# A nanobody against a putative Fis-like DNA-binding protein

Our target was a putative Fis-like DNA-binding protein from Pseudomonadota.

Target sequence: MNVVPSRPEVSRGSPKSPLREHVAQVVRRYLRDLDGCDVNDLYNMVLHEMEIPLLVEVLNHCEGNQSRAAALLGIHRATLRKKLKEYGLV

Starting nanobody, numbered sequentially along its chain: EVQLQASGGGLVQPGGSLRLSCAASGITSDYVVYSWYRQAPGKQREVVATITDRGTTNYQDSVEGRFTISRDMAKNTVYLQMNSLKPEDTAVYFCNALDYGGGIVHYWGQGTQVTVSS

Predicted structure:
Amino acid sequence: MNVVPSRPEVSRGSPKSPLREHVAQVVRRYLRDLDGCDVNDLYNMVLHEMEIPLLVEVLNHCEGNQSRAAALLGIHRATLRKKLKEYGLV
Amino acid sequence: EVQLQASGGGLVQPGGSLRLSCAASGITSDYVVYSWYRQAPGKQREVVATITDRGTTNYQDSVEGRFTISRDMAKNTVYLQMNSLKPEDTAVYFCNALDYGGGIVHYWGQGTQVTVSS
């Protein structure tokens, strides 16, 4: 198979490969493509790639109940609400 | 090319109803969250309602129970049913698509004016 994936497919169930491997692949690709003339924002880039699908999937599971979602995520409700507002999810 | 076309705004009396529509084209991802935003004069744009790819909805407290977001997947169209309208609902309303399967991209439609006045 000569197909080289550019990014992992997002799964809504059990992962088919470890999340840690997908993160490493994404980071490795970004570092390889880094031009050096732009301000690095690698942390936020990787964070958003992980957090946005995580939050959407947890919201879907919790049927929009933010208190349940915060409990499931193990973070304070105020922290969850701040993240949701940052991403335009609420 | 992704395009969002919002329509359905207008002038209505307090207590009245309007239905906004947002026709989406060019989005090939199944991982999309649709939102309606509004911006009143002199205020920042704010999220009014969201609907996820699996139909989960969320509403701003001030509109919950009065507004309903929904989608027609066959037409790729998102709706905002606005009932019991109040003068404070007066704003330009925008639809937004967050494509989180295609690189975390927000697409914006043009605004449609809603004015609630006696």

Every structure here was computed, and every binding outcome was inferred from those predictions rather than measured.

## CDR2 and the target's C-terminal end

The first mutant had isoleucine in place of Thr50, lysine in place of Arg54 and phenylalanine in place of Asn58 in CDR2, plus leucine in place of Gly102 in CDR3. Predicted affinity decreased. Ile50 and Phe58 widened the hydrophobic contact around the target's Val90, while Leu102 found no stable partner. But a hydrogen bond to the target's Leu89 backbone and a salt bridge to its Glu57 disappeared, and packing thinned elsewhere, so no single mutation could be blamed.

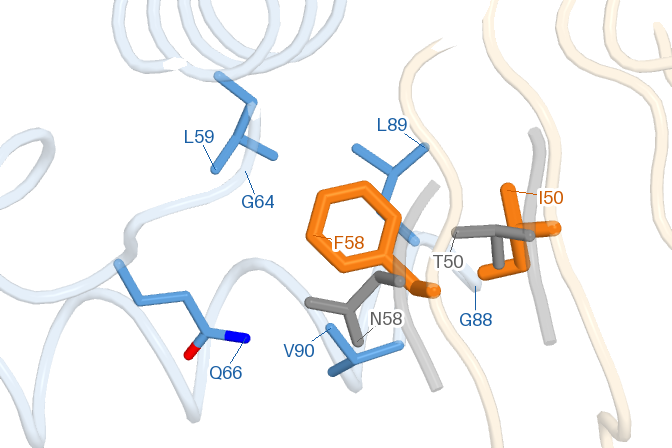
Phenylalanine in place of Asn58 and isoleucine in place of Thr50, with old side chains gray, new ones orange, and target residues, including Leu59, Leu89 and Val90, blue. Dashes in these pictures mark polar contacts in a single prediction; the text follows the consensus of the predictions, so the two can differ.

Next, again from the starting design, came aspartate in place of both Thr52 and Thr56 in CDR2. This was predicted to weaken binding greatly. Both threonines had hydrogen-bonded to the target's Asn60, and the mutant could not be placed reliably on the target. Plausibly, two more negative charges were unwelcome near the target's Glu57 and Glu63.

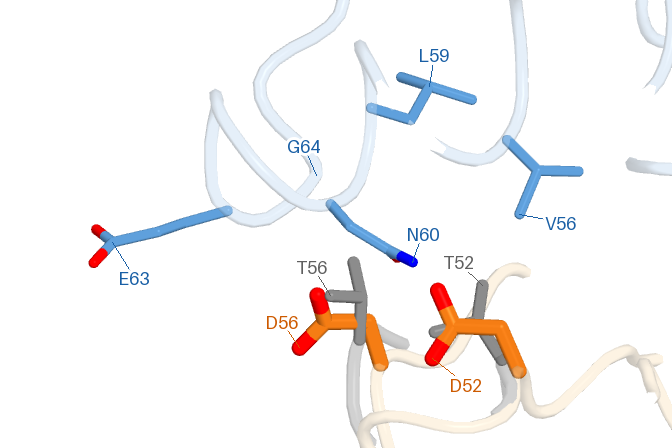
Aspartate in place of Thr52 and Thr56, with the target's Val56, Asn60 and Glu63.

With alanine in place of Thr50 as the only mutation, predicted affinity increased, and this became the running best. Alanine gave up the hydrogen bond to the target's Leu89 backbone but still rested against that residue. Elsewhere, the binder's Asp61 gained a salt bridge to the target's Arg81, and its Tyr100 a hydrogen bond to the target's Glu57. The smaller side chain may have let the surfaces settle together.

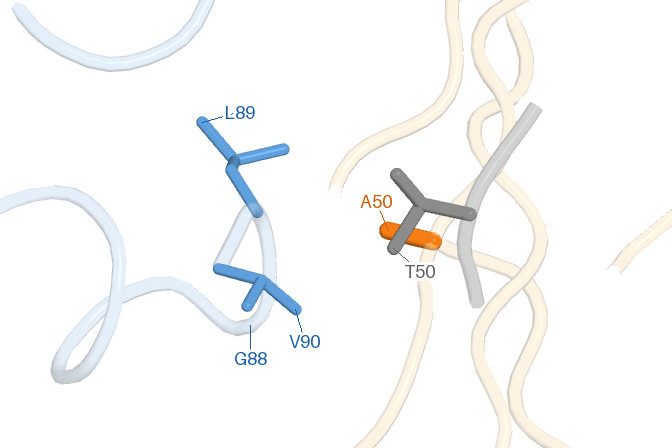
Alanine in place of Thr50, with the target's Gly88, Leu89 and Val90.

The following mutant put threonine in place of Ala50, proline in place of Asp53, glycine in place of Arg54 and alanine in place of Thr57. Predicted affinity decreased sharply. Thr50 recovered its hydrogen bond, but the salt bridges to the target's Glu57 and Arg81 vanished, along with hydrogen bonds to its Asn60, Gln66 and Gly88. Undoing the previous gain probably explained part of this, and proline and glycine may also have disturbed the loop.

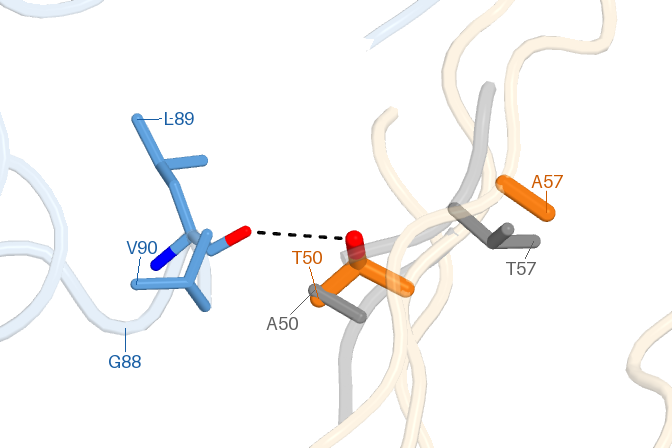
Threonine in place of Ala50 and alanine in place of Thr57, with the target's Gly88, Leu89 and Val90.

## CDR3 and CDR2 along the target's helix

Tryptophan in place of Tyr59 in CDR2 came with three CDR3 mutations: asparagine in place of Leu98, phenylalanine in place of Tyr100 and asparagine in place of His106. Together they were predicted to weaken binding. Phe100 covered the target's Ile52, Pro53 and Val56 but had no hydroxyl for its Glu57. The asparagines also gave up light contacts with the target's Leu89 and Tyr87, and any of these losses could have mattered.

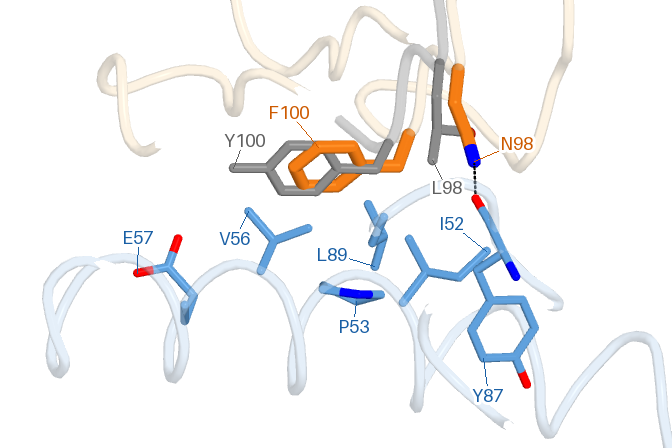
Phenylalanine in place of Tyr100 and asparagine in place of Leu98, with the target's Ile52, Pro53, Val56 and Glu57.

Tyrosine in place of Thr56 and leucine in place of Asn58 left predicted affinity about the same, and neither was kept. The tyrosine lay across the target's Asn60, Glu63 and Gly64, and the leucine reached its Leu59 and Leu89. That added packing may have offset the hydrogen bonds lost to the target's Asn60 and Gln66.

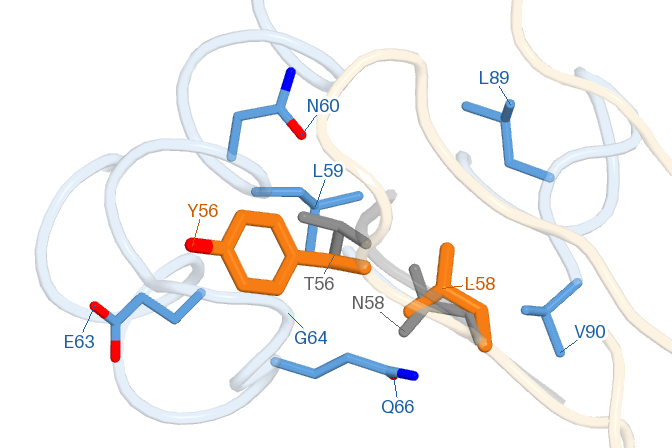
Leucine in place of Asn58 and tyrosine in place of Thr56, with the target's Leu59, Asn60, Glu63 and Gln66.

Then came methionine in place of Asn58, phenylalanine in place of Tyr59, tryptophan in place of Tyr100 and valine in place of Ile104. Predicted affinity decreased. Met58, Trp100 and Val104 all made packing contacts, but hydrogen bonds to the target's Gln66 and Glu57 were gone. Here, nonpolar contact apparently did not make up the difference.

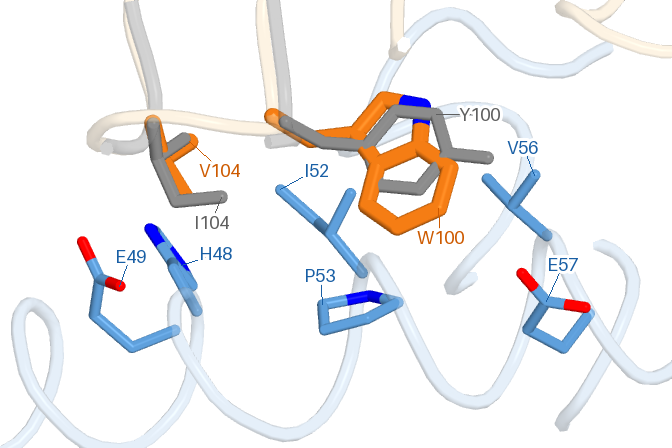
Tryptophan in place of Tyr100 and valine in place of Ile104, with the target's Glu49, Ile52, Pro53 and Glu57.

Within CDR3, tyrosine in place of Leu98 and asparagine in place of Tyr100 were predicted to weaken binding severely. Tyr98 now leaned on the target's Ile52, which the binder's Ile104 lost. Asn100 stayed against the target's Pro53 and Val56, without the bond to its Glu57. A small polar amide probably covered that nonpolar patch poorly, though crowding by Tyr98 could also have contributed.

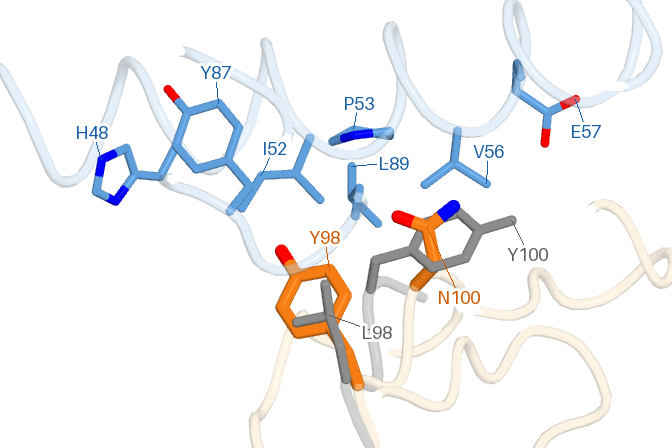
Asparagine in place of Tyr100 and tyrosine in place of Leu98, with the target's Ile52, Pro53, Val56 and Glu57.

## CDR1 and the edge of CDR3

With asparagine in place of Tyr31 in CDR1 and lysine in place of Gly103 in CDR3, predicted affinity hardly moved, and the running best stood. Both positions were peripheral, and the lysine only grazed the target's Glu49. The binder's Ser35 and Tyr100 lost their hydrogen bonds, while its Asp53 was no longer close to the like-charged Glu57 of the target, so these effects may have cancelled.

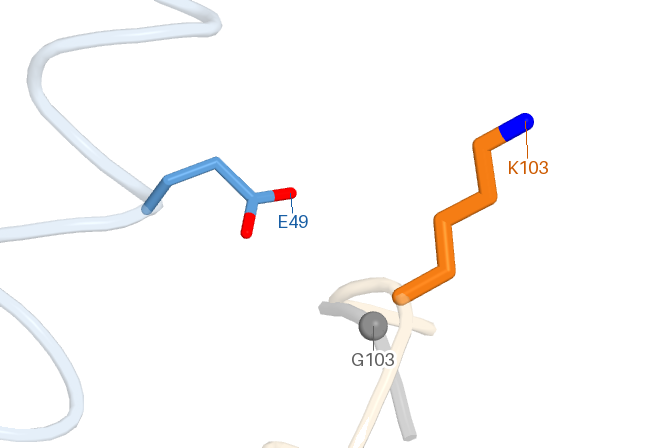
Lysine in place of Gly103, with the target's Glu49.

Methionine in place of Ser35 in CDR1, paired with valine in place of Ile104, brought a large decrease in predicted affinity. Serine had hydrogen-bonded to the backbone of the target's Gly88, which methionine merely brushed. Valine held on to the target's Ile52 but lost its Glu49. Since the previous mutant had shed the Ser35 bond at no net cost, methionine's bulk was a likelier problem than that bond alone.

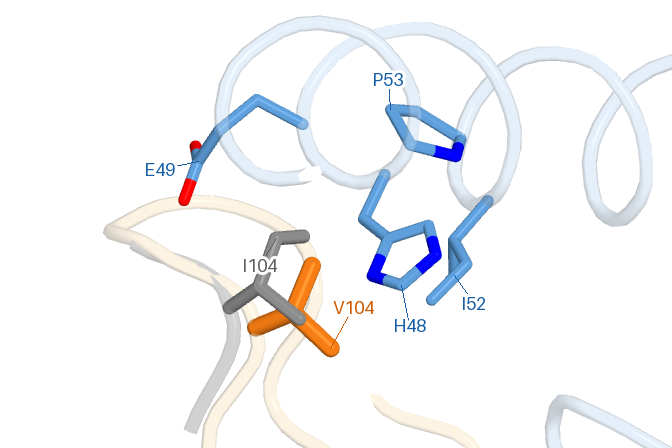
Valine in place of Ile104, with the target's His48, Glu49, Ile52 and Pro53.

## Around the target's loops

Glutamine in place of Asn58 and arginine in place of His106 were predicted to strengthen binding, and both joined Ala50 in the running best. Glutamine, one carbon longer, kept the hydrogen bond to the target's Gln66, added one to its Gly64 backbone and reached its Leu59. Arginine turned a faint contact with the target's Tyr87 into a backbone hydrogen bond. Longer polar side chains seemed to suit these backbone groups, although their separate shares were unknown.

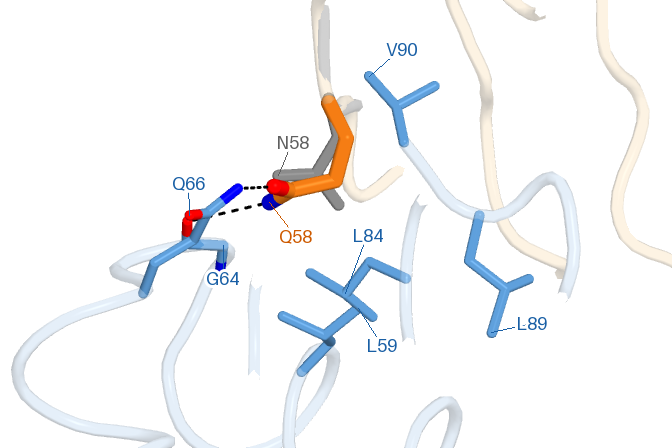
Glutamine in place of Asn58, with the target's Leu59, Gly64, Gln66 and Val90.

Lysine in place of Arg54, now alone, made no appreciable difference to predicted affinity and was not adopted. It stayed against the target's Asn60 but lost the salt bridge to its Glu57. That bridge apparently contributed little, which suggested that the first mutant's trouble had lain elsewhere.

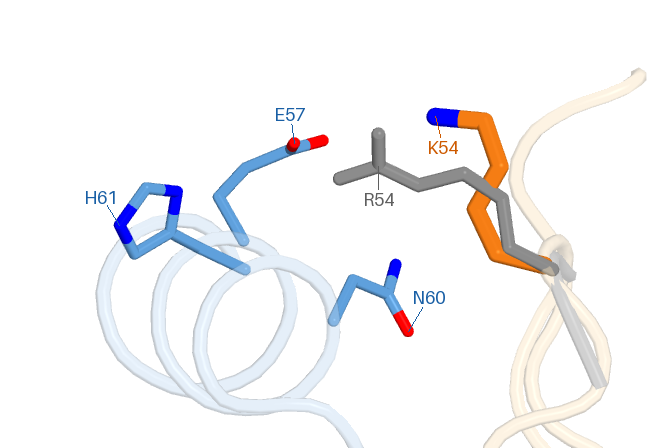
Lysine in place of Arg54, with the target's Glu57, Asn60 and His61.

With arginine in place of Ser35, predicted affinity decreased steeply. Serine had bonded to the target's Gly88 backbone, whereas this mutant had no trustworthy bound arrangement from which to read contacts. Taken with the methionine result, this suggested little room for a long side chain.

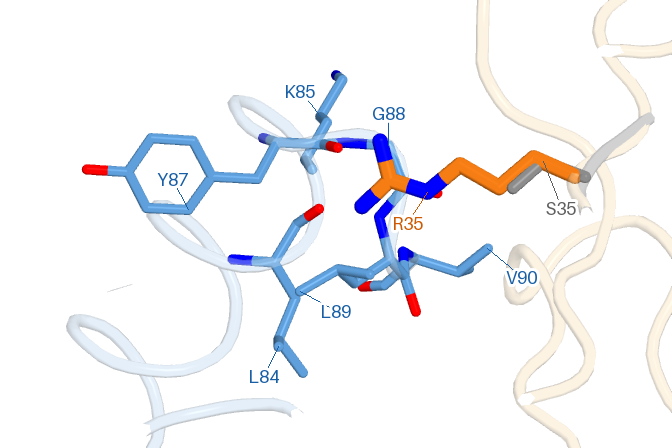
Arginine in place of Ser35, laid onto the earlier design's pose, with the target's Tyr87, Gly88 and Leu89.

## CDR2, CDR3 and the target's glutamates

Serine in place of Gly103 left predicted binding essentially unchanged, so glycine stayed. Like glycine and lysine before it, serine only skimmed the target's Glu49. The binder's Leu98 gained contact with the target's Ile52, without evident benefit.

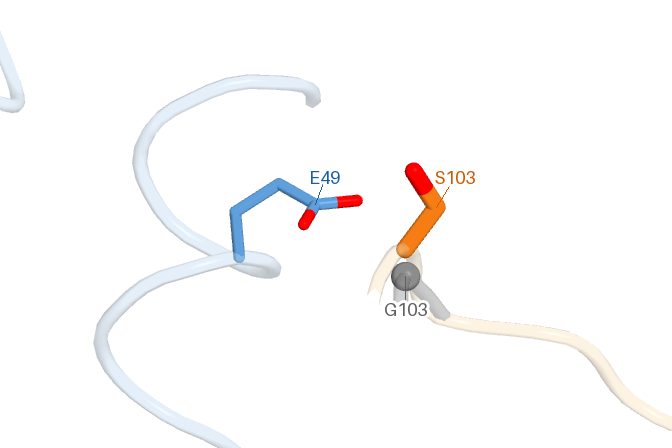
Serine in place of Gly103, with the target's Glu49.

Another CDR2 mutant had asparagine in place of Asp53, lysine in place of Arg54, tyrosine in place of Thr56 and alanine in place of Thr57. Predicted affinity increased, and all four entered the running best. Asn53 kept the hydrogen bond to the target's Asn60 while removing a negative charge near its Glu57. Tyr56 traded a hydrogen bond for broader packing, Lys54 again lacked the salt bridge, and Ala57 made no lasting contact. Relief of repulsion was a plausible explanation, but no mutant isolated it.

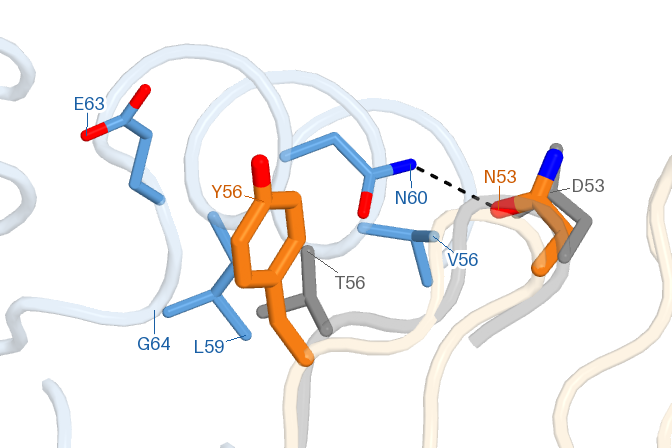
Tyrosine in place of Thr56 and asparagine in place of Asp53, with the target's Asn60, Glu63 and Gly64.

Valine in place of Tyr56 was predicted neither to strengthen nor to weaken binding appreciably, and tyrosine remained. The ring had spanned the target's Asn60, Glu63 and Gly64, whereas valine met only Glu63. The ring's wider reach therefore seemed dispensable.

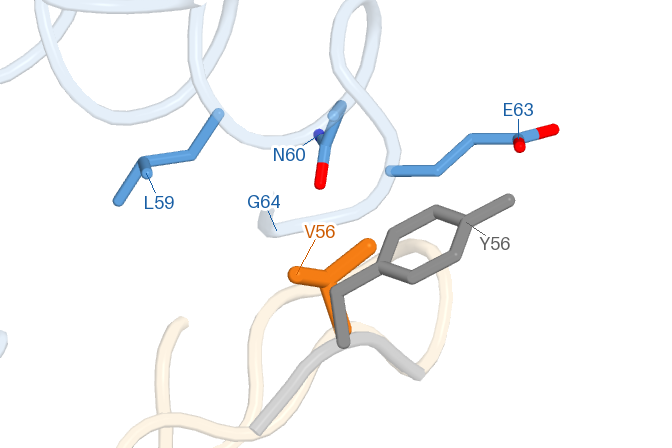
Valine in place of Tyr56, with the target's Asn60, Glu63 and Gly64.

With serine in place of Ile104, predicted affinity held about level, and the running best was retained. Isoleucine's packing against the target's Glu49 and Ile52 dwindled to a light touch. Such tolerance pointed to Met35, more than Val104, as the source of their earlier joint loss.

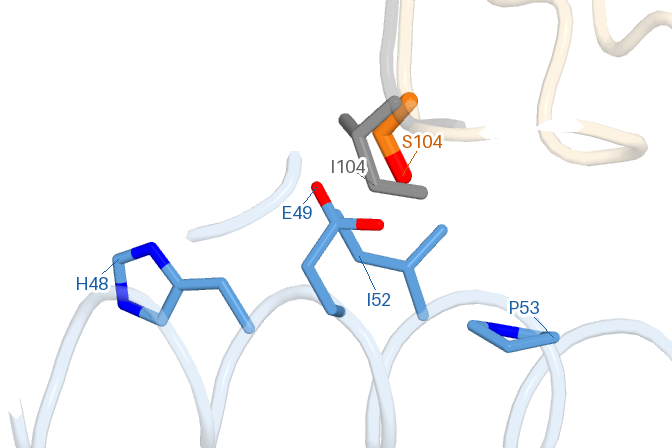
Serine in place of Ile104, with the target's His48, Glu49, Ile52 and Pro53.

## The whole interface

The best design overall carried alanine in place of Thr50, asparagine in place of Asp53, lysine in place of Arg54, tyrosine in place of Thr56, alanine in place of Thr57, glutamine in place of Asn58 and arginine in place of His106. Its predicted affinity had increased greatly over the start, and its interface was modelled with confidence.

Final sequence: EVQLQASGGGLVQPGGSLRLSCAASGITSDYVVYSWYRQAPGKQREVVAAITNKGYAQYQDSVEGRFTISRDMAKNTVYLQMNSLKPEDTAVYFCNALDYGGGIVRYWGQGTQVTVSS

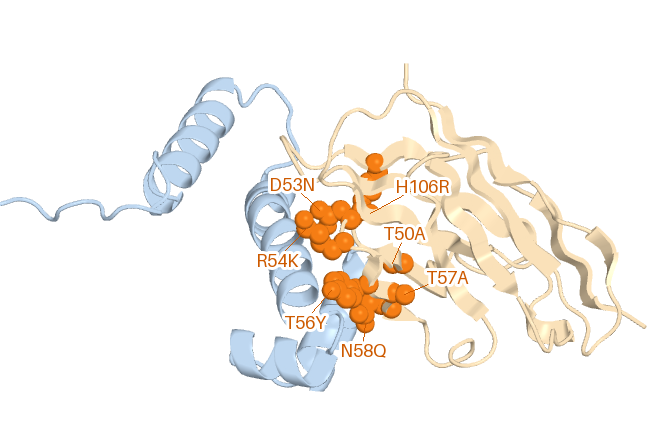
The final complex, with the target pale blue, the binder pale orange and side chains that differ from the start as orange spheres.

So what did this target want from a binder? The predictions favored a close fit against its C-terminal Gly88, Leu89 and Val90, supplied by the binder's nonpolar Val33 and Val47 and its small Ser35 and Ala50. On the helix, they favored the binder's Tyr100, with a ring for the target's Pro53 and Val56 and a hydroxyl for its Glu57, although that position was never changed alone.

Around those patches, they favored polar partners: uncharged Thr52 and Asn53 for the target's Asn60, Gln58 for its Gly64 and Gln66, Arg106 for its Tyr87 backbone, and the framework's Asp61 for its Arg81. Binder positions 54, 56, 103 and 104 each tolerated some change.

By these predictions, the things to avoid were long side chains at binder position 35, aspartates at 52 and 56 together, and counting on extra hydrophobic contact alone to improve the fit.